Reading a Nanobody Interface on a Bacterial Cyclophilin-like Protein

The patch of target covered here is a mixed one. Strands, helices and loops meet on it, and they bring together oily side chains, an aromatic ring or two, exposed amides and a few charges, both acidic and basic. The target is a cyclophilin-like domain-containing protein from Flavobacteriales, and the sequence shown may be just one domain of it. The binder is a nanobody, a single antibody domain that reaches its target mostly through three loops, CDR1, CDR2 and CDR3. Everything below, structures and outcomes alike, is computed; nothing was measured in a laboratory.

Target: MKKILYTLLIFASATVFGQKSNTVKFAVANNAIGTVNMFEANKQFIQSMHVYKSAATLPQDLKKFSDISDRGLAEIKFKKDFGTLDFLSAGSLNEQYKLPKDQPVMVEGYEIPSDTNIFAEMIKTAEVKDVNGKKMLFISAK

Starting nanobody: DVQLVESGGGLVQPGGSLRLSCAASESIRRLSMLAWYRQGPGEQRELVAVIIGNVIIFYADSVKGRFTISRDNAKNMVYLLMSNLRPEDTAVYYCNRYNRGPWGQGTQVTVSS

In silico complex, binder last:
């Protein structure tokens, strides 16, 4: 019921952000992931947002984001004349840290596949940690 | 599209320093990935330094410890401070968004005795 109301009211984006940012952690736009807080900071560029409350409710084209959707997932569309925010693949980040390109990256405690695009503005810290003898990249959005 | 215009190149002796500047046509506050590249005579363009967000900075091994990338969002500027310059640093230097085109005219740096 609230999901339908948000869809119908999504063009009043300030109200939608205020209600949804307390529970949903991640959002996706242009096949790249960011935090809802990052998109809230850029809400003037957002045309619409649709919130899926769980991984089970994701449409087929978003099911690849199931592993980050335990608290739901917001689907964002930017305004037509804005384009997009900068993003890069998790594998590109691995390469910059001289780590194997194909291994996952940890983002806010979630394991992210190397071919997943991540909005650069989401990244507040990045650290290589040793996990059971394997060096891995850990990213925080806080 | 954002225009990025390079300046500050010139002729310098080995061991010298230069500060390159990159002026943006619009606010860089939302440009989260900015980089310097260079192209030497007969060479392909190569990444020199990149700043991702405000906290992630990478350098090519050949310039690490000698070059410093920085950004000033209030002035819409990106900088490359180059120190202990060597003849092999001779190139046209370009500022751009990371992995984006098109390219500006660049600024020539020549390191020669």

Residues are numbered sequentially along each chain, not by an antibody scheme. In the starting model, CDR1 residues S32 and M33 each make a backbone hydrogen bond to the target's D86. In CDR2, I52, V55, I56 and F58 pack against the target. In CDR3, R97 forms a salt bridge with D86, and Y98 hydrogen-bonds to the target's Q96. Each candidate below changes one or two residues of the template, the best design so far.

The first candidate carries N54Q, in CDR2. N54 has no steady contact with the target, and glutamine keeps the same amide on a longer side chain. The swap is predicted to be harmless, with no real change either way. Q54 finds no steady contact either, which fits the flat result. The template stays as it was.

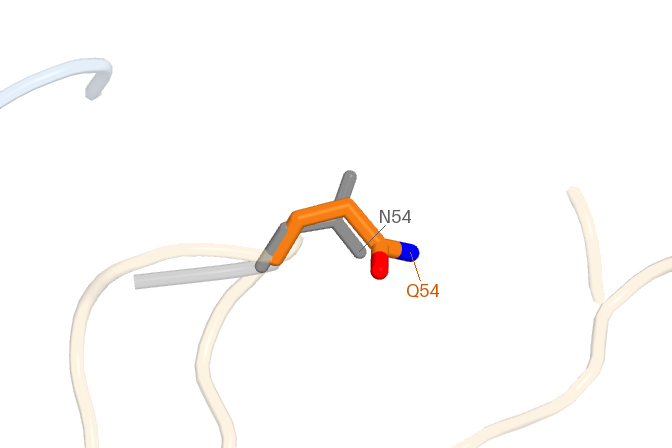
N54Q in close-up, with the old side chain gray and the new one orange; target residues would be blue, but none is close enough to be drawn. Each close-up shows one of several predicted models, with close polar atoms joined by dashes; the text counts only contacts that most of the models share.

Next come M33K in CDR1 and V50H in CDR2. M33 bonds to D86 through its backbone and packs on the target's D86, F87, L88 and A120, while V50 has no steady contact. The pair is predicted to be harmful, and neither new side chain is placed reliably. A charged lysine probably sits poorly among F87, L88 and A120, though the share owed to V50H is unknown. The template is kept.

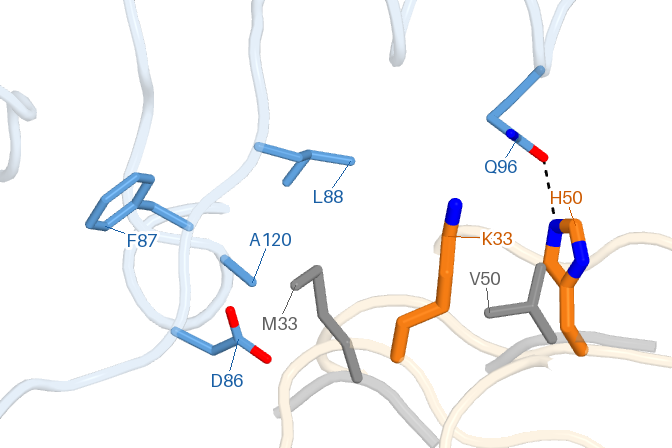
M33K and V50H in close-up, with the target's D86, F87, L88, Q96 and A120.

The following candidate has I56F, in CDR2. I56 packs on the target's I123 and A126, and phenylalanine is also oily but larger and aromatic. The swap is computed to be unfavorable, and the model gives no trustworthy position for F56. The ring may simply be too big for this spot. I56 remains in the template.

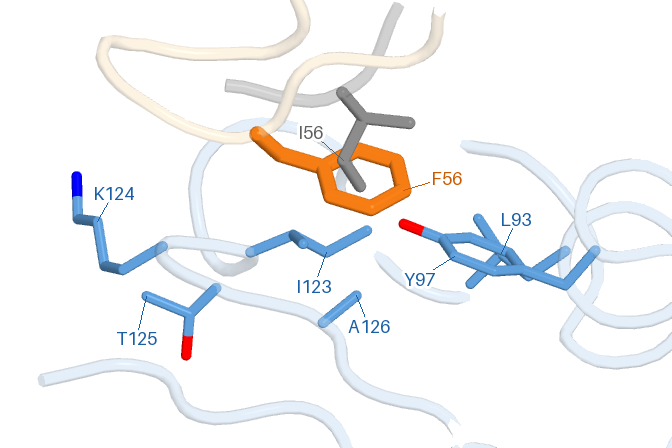
I56F in close-up, with the target's L93, Y97, I123, K124, T125 and A126.

F58Y, near the end of CDR2, adds a single hydroxyl group to a ring that packs on the target's Q96 and Y97. The candidate scores below the template, and the placement of Y58 is uncertain. The extra hydroxyl may be hard to fit beside Y97, but no contact confirms it. F58 stays.

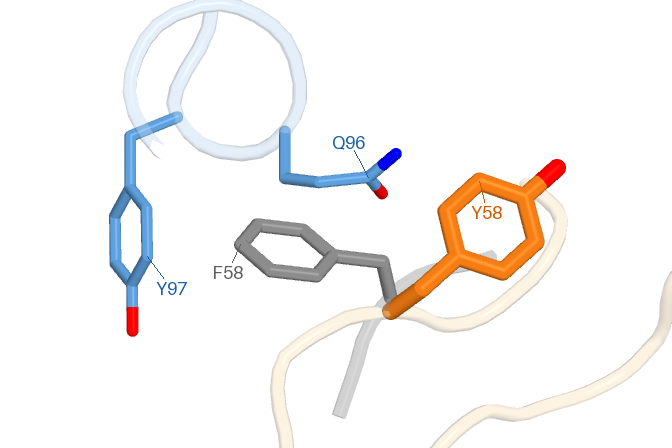
F58Y in close-up, with the target's Q96 and Y97.

Another candidate pairs S32T in CDR1 with V55I in CDR2. S32 makes its backbone bond to D86 and packs on A120, and V55 packs on the target's K124. Both swaps add a little bulk while keeping the general character of the side chain. The predicted effect is negative. Neither new residue is confidently placed, so the contacts explain nothing here, and the two swaps can't be told apart. The template is unchanged.

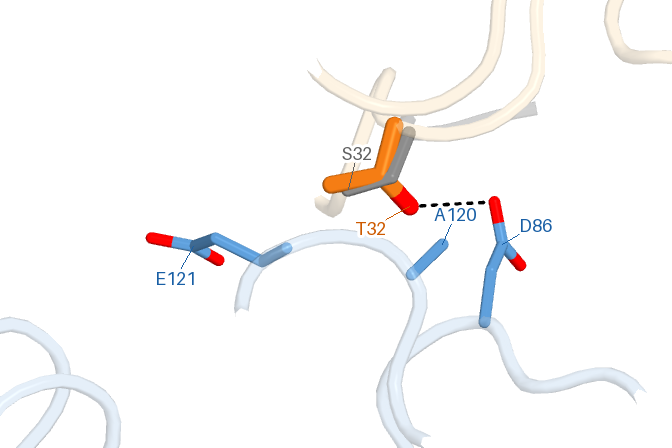
S32T in close-up, with the target's D86, A120 and E121.

S32D and R97G come together in the next candidate. S32 has the contacts just described, and R97, in CDR3, holds a salt bridge with D86. One swap adds a negative charge, and the other removes a positive one. Together they are predicted to be harmful, with both new residues poorly resolved. The likely reason is charge: an acid is brought close to the acidic D86 just as that residue's basic partner disappears. How much each swap contributes remains open. Both are dropped.

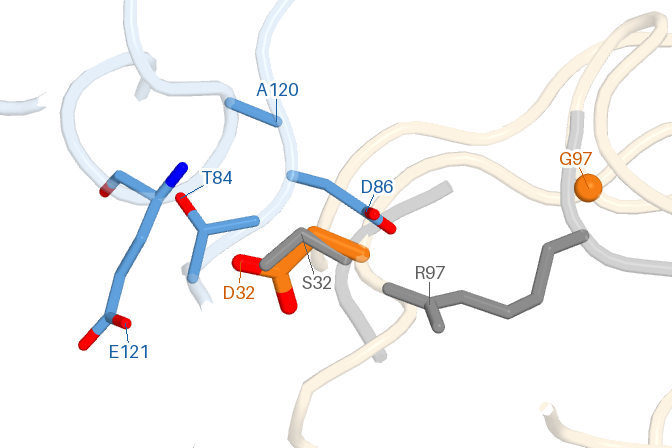
S32D and R97G in close-up, with the target's T84, D86, A120 and E121.

M33L returns to the CDR1 position whose side chain lies against D86, F87, L88 and A120. Leucine is oily like methionine, but branched and without sulfur. This swap is predicted to be helpful. L33 keeps every contact M33 had, including the backbone bond to D86, while I56 shifts its packing from I123 and A126 to T125. The contacts hardly account for the gain; a better fit of leucine's shape is only a guess. M33L is carried forward into the template.

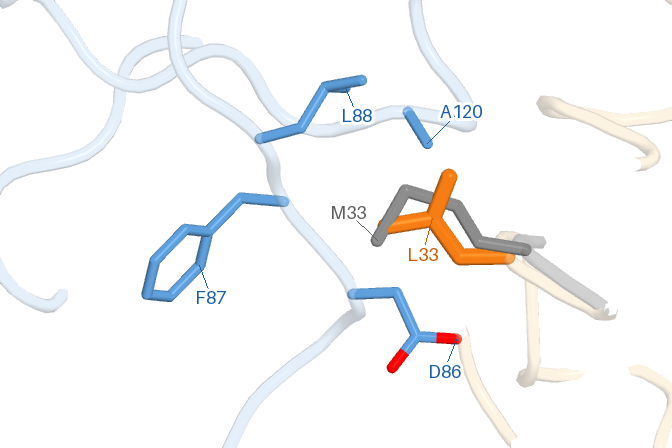
M33L in close-up, with the target's D86, F87, L88 and A120.

With L31I, the change falls on a CDR1 residue that only grazes D86. Isoleucine has the same atoms as leucine, branched at a different point. The candidate scores below the template. I31 grazes D86 just as before, but elsewhere S32 loses its packing on the target's E121, while I56 gains I123. The lost E121 contact may matter, though the evidence is thin. L31 is retained.

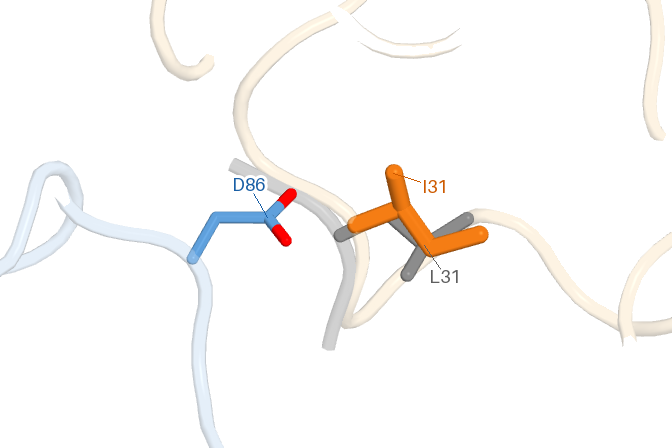
L31I in close-up, with the target's D86.

The next candidate combines S32D with F58M. In the current template S32 bonds to D86 through its backbone and packs on A120 and E121, while F58 packs on Q96 and Y97. The pair is computed to be strongly unfavorable, and neither new side chain has a dependable position. An aspartate at 32 would sit near two target acids, D86 and E121, so repulsion is a reasonable suspect. F58M may add to the loss, but nothing isolates it. The template holds.

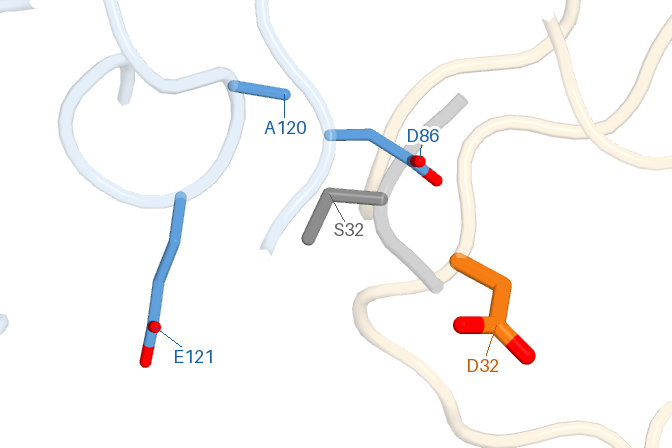
S32D in close-up, with the target's D86, A120 and E121.

S32L is then tried alongside I56V. S32 still has its contacts with D86, A120 and E121, and I56 packs on T125. Leucine swaps a small polar group for an oily one, while valine merely trims isoleucine. The predicted effect is negative, and large. Neither residue is placed with confidence. Leucine offers the nearby acids nothing polar, which may be part of the problem, but the pair leaves the blame unassigned. Neither swap is kept.

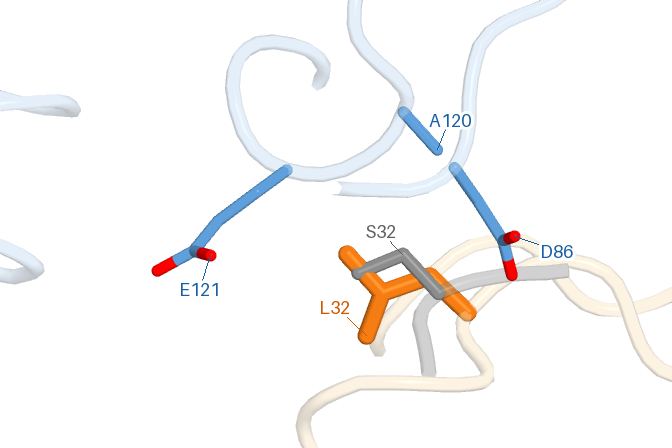
S32L in close-up, with the target's D86, A120 and E121.

N54Q comes back, this time with F58N. N54 has no steady contact, and F58 lies against Q96 and Y97. The second swap trades a large aromatic ring for a small amide. The candidate scores above the template. N58 now hydrogen-bonds to Q96, Q54 just reaches K124, and I56 adds I123 to its packing. An amide meeting an amide is a plausible source of the gain. N54Q alone made no difference earlier, which points towards F58N, but that was on a different template. Both swaps are carried forward.

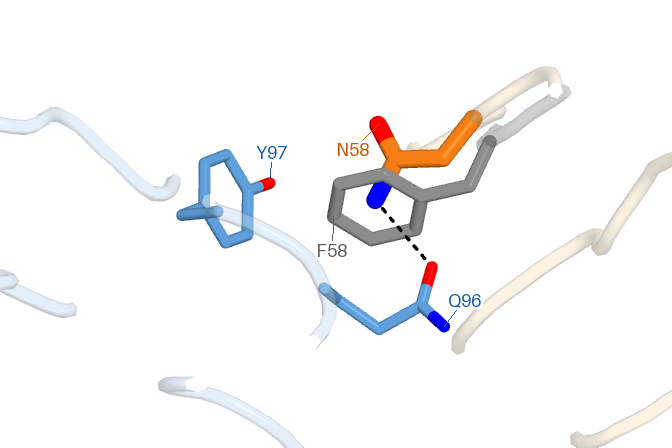
F58N in close-up, with the target's Q96 and Y97.

R30S and L33G both fall in CDR1. R30 packs on the target's F45, and L33 has its backbone bond to D86 and its packing on D86, F87, L88 and A120. Both swaps cut side chains down. Together they are predicted to be very harmful. The whole binding pose shifts: G33 has no steady contact, S30 bonds backbone to backbone with D86, and the side chain of S32 bonds to the backbones of D86 and F87. These new bonds evidently don't compensate, perhaps because the oily packing of L33 is gone. The template keeps R30 and L33.

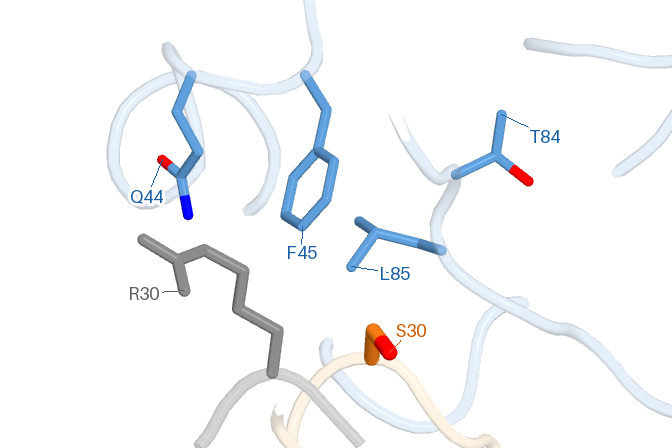
R30S in close-up, with the target's Q44, F45, T84 and L85.

V55G and I56V alter neighbors in CDR2. V55 only brushes K124, while I56 packs on I123 and T125. Glycine removes a side chain altogether, and valine is one carbon shorter than isoleucine. The pair is predicted to be helpful. G55 makes no steady contact, and V56 packs on T125 and A126. Nearby, the side chain of Q54 now bonds to the backbone of E121, its own backbone pairs with that of I123, and N58 packs on Y97. The smaller residues may let the loop sit closer, though credit can't be divided between them. Both join the template.

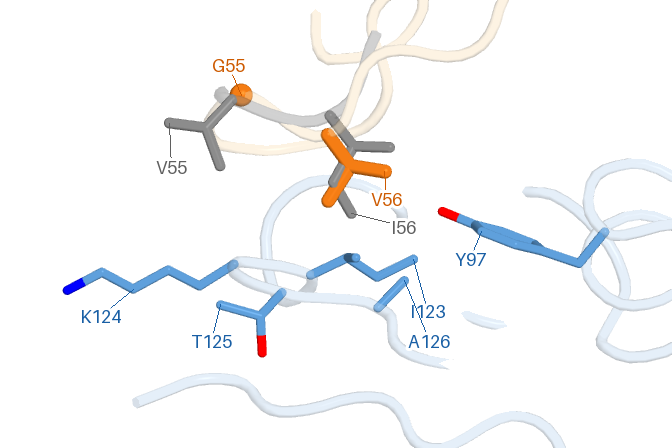
V55G and I56V in close-up, with the target's Y97, I123, K124, T125 and A126.

V56L and Y98D change CDR2 and CDR3 at once. V56 packs on T125 and A126; Y98 packs on L88 and hydrogen-bonds to Q96. The candidate scores far below the template. L56 keeps only A126, D98 merely grazes F87 and L88, and L33 loses its packing on L88. A charged aspartate beside oily L88 is a likely cost, but V56L may share the blame. The template is untouched.

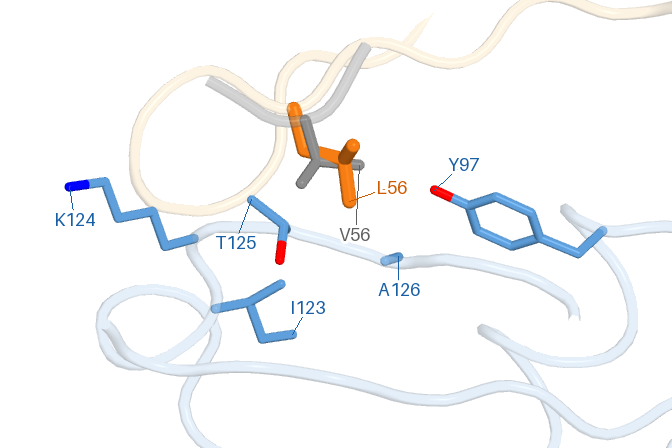
V56L in close-up, with the target's Y97, I123, K124, T125 and A126.

V56A shortens that same CDR2 side chain, which packs on T125 and A126. On its own, the swap is computed to be unfavorable. A56 barely meets Y97 and loses both earlier partners, although the side chain of N58 gains a bond to the backbone of Q96. Alanine is probably too small to fill the space. V56 stays.

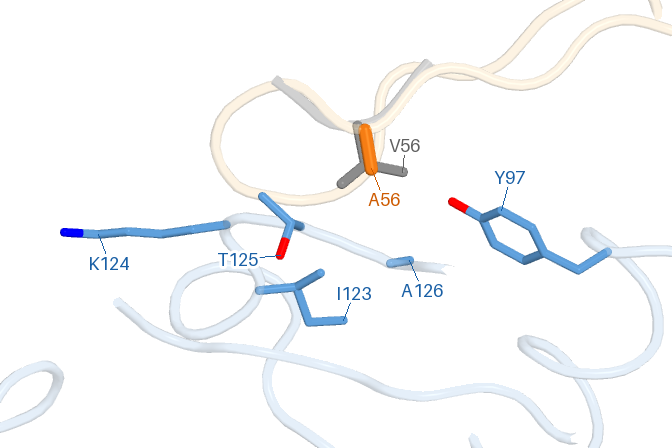
V56A in close-up, with the target's Y97, I123, K124, T125 and A126.

S32Y and Y98L form the next pair. S32 bonds to D86 through its backbone and packs on A120 and E121, and Y98 packs on L88 and bonds to Q96. One position gains an aromatic ring with a hydroxyl, and the other gives one up. The predicted effect is positive. Y32 keeps all the contacts of S32 and adds a hydrogen bond to E121, while L98 only lightly touches L88 and Q96. The new bond to E121 is the likeliest reason, since position 98 loses contact, but the swaps were not separated. Both are carried forward.

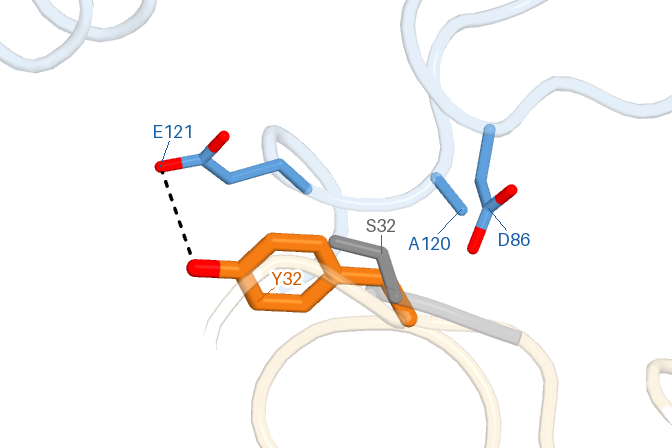
S32Y in close-up, with the target's D86, A120 and E121.

That candidate is the overall best. It differs from the starting design by S32Y, M33L, N54Q, V55G, I56V, F58N and Y98L, and is predicted to be far better, with a confidently modelled interface.

Final nanobody: DVQLVESGGGLVQPGGSLRLSCAASESIRRLYLLAWYRQGPGEQRELVAVIIGQGVINYADSVKGRFTISRDNAKNMVYLLMSNLRPEDTAVYYCNRLNRGPWGQGTQVTVSS

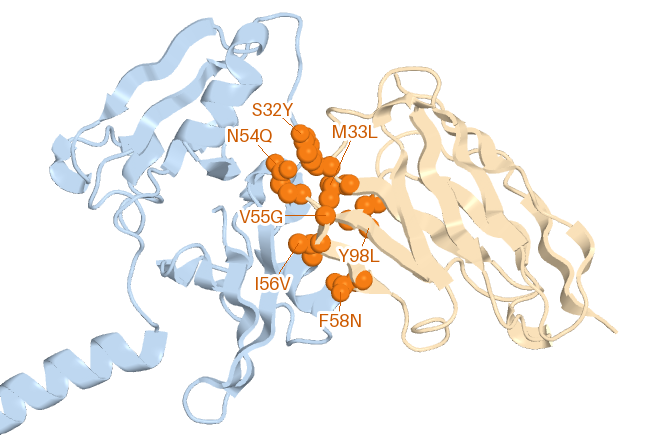
The whole final complex, with the target pale blue, the nanobody pale orange, and the side chains that differ from the start shown as orange spheres.

What does this target want from a binder? The predictions favor a CDR1 that serves D86 and its surroundings. Position 33 wants a mid-sized oily side chain against L88 and A120; leucine beats methionine there, while the candidates with lysine or glycine fare badly, each alongside a second swap. Position 32 seems to suit tyrosine, which can pack on A120 and bond to E121. Candidates with aspartate, leucine or threonine there all lose ground, again always in pairs. Acids near D86 and E121 look especially risky. R97, in a salt bridge with D86, and R30, packed on F45, are best kept, although neither was tested alone.

In CDR2, position 56 calls for a modest oily side chain against T125 and A126. Valine works in the final design, phenylalanine appears too large and alanine too small. Position 55 tolerates glycine, at least next to V56. Glutamine at 54 is neutral at first but later bonds to the backbone of E121, a reminder that a swap's value can depend on its neighbors. At 58, asparagine seems to suit Q96 and Y97 better than an aromatic ring. Unchanged I52 packs on L93 and Q96, and D61, outside the loops, forms a salt bridge with K98. Position 98 accepts leucine, while the candidate with aspartate there does very poorly. Overall, the predictions favor compact oily contacts, polar groups that find partners, and no added negative charge near the target's acids.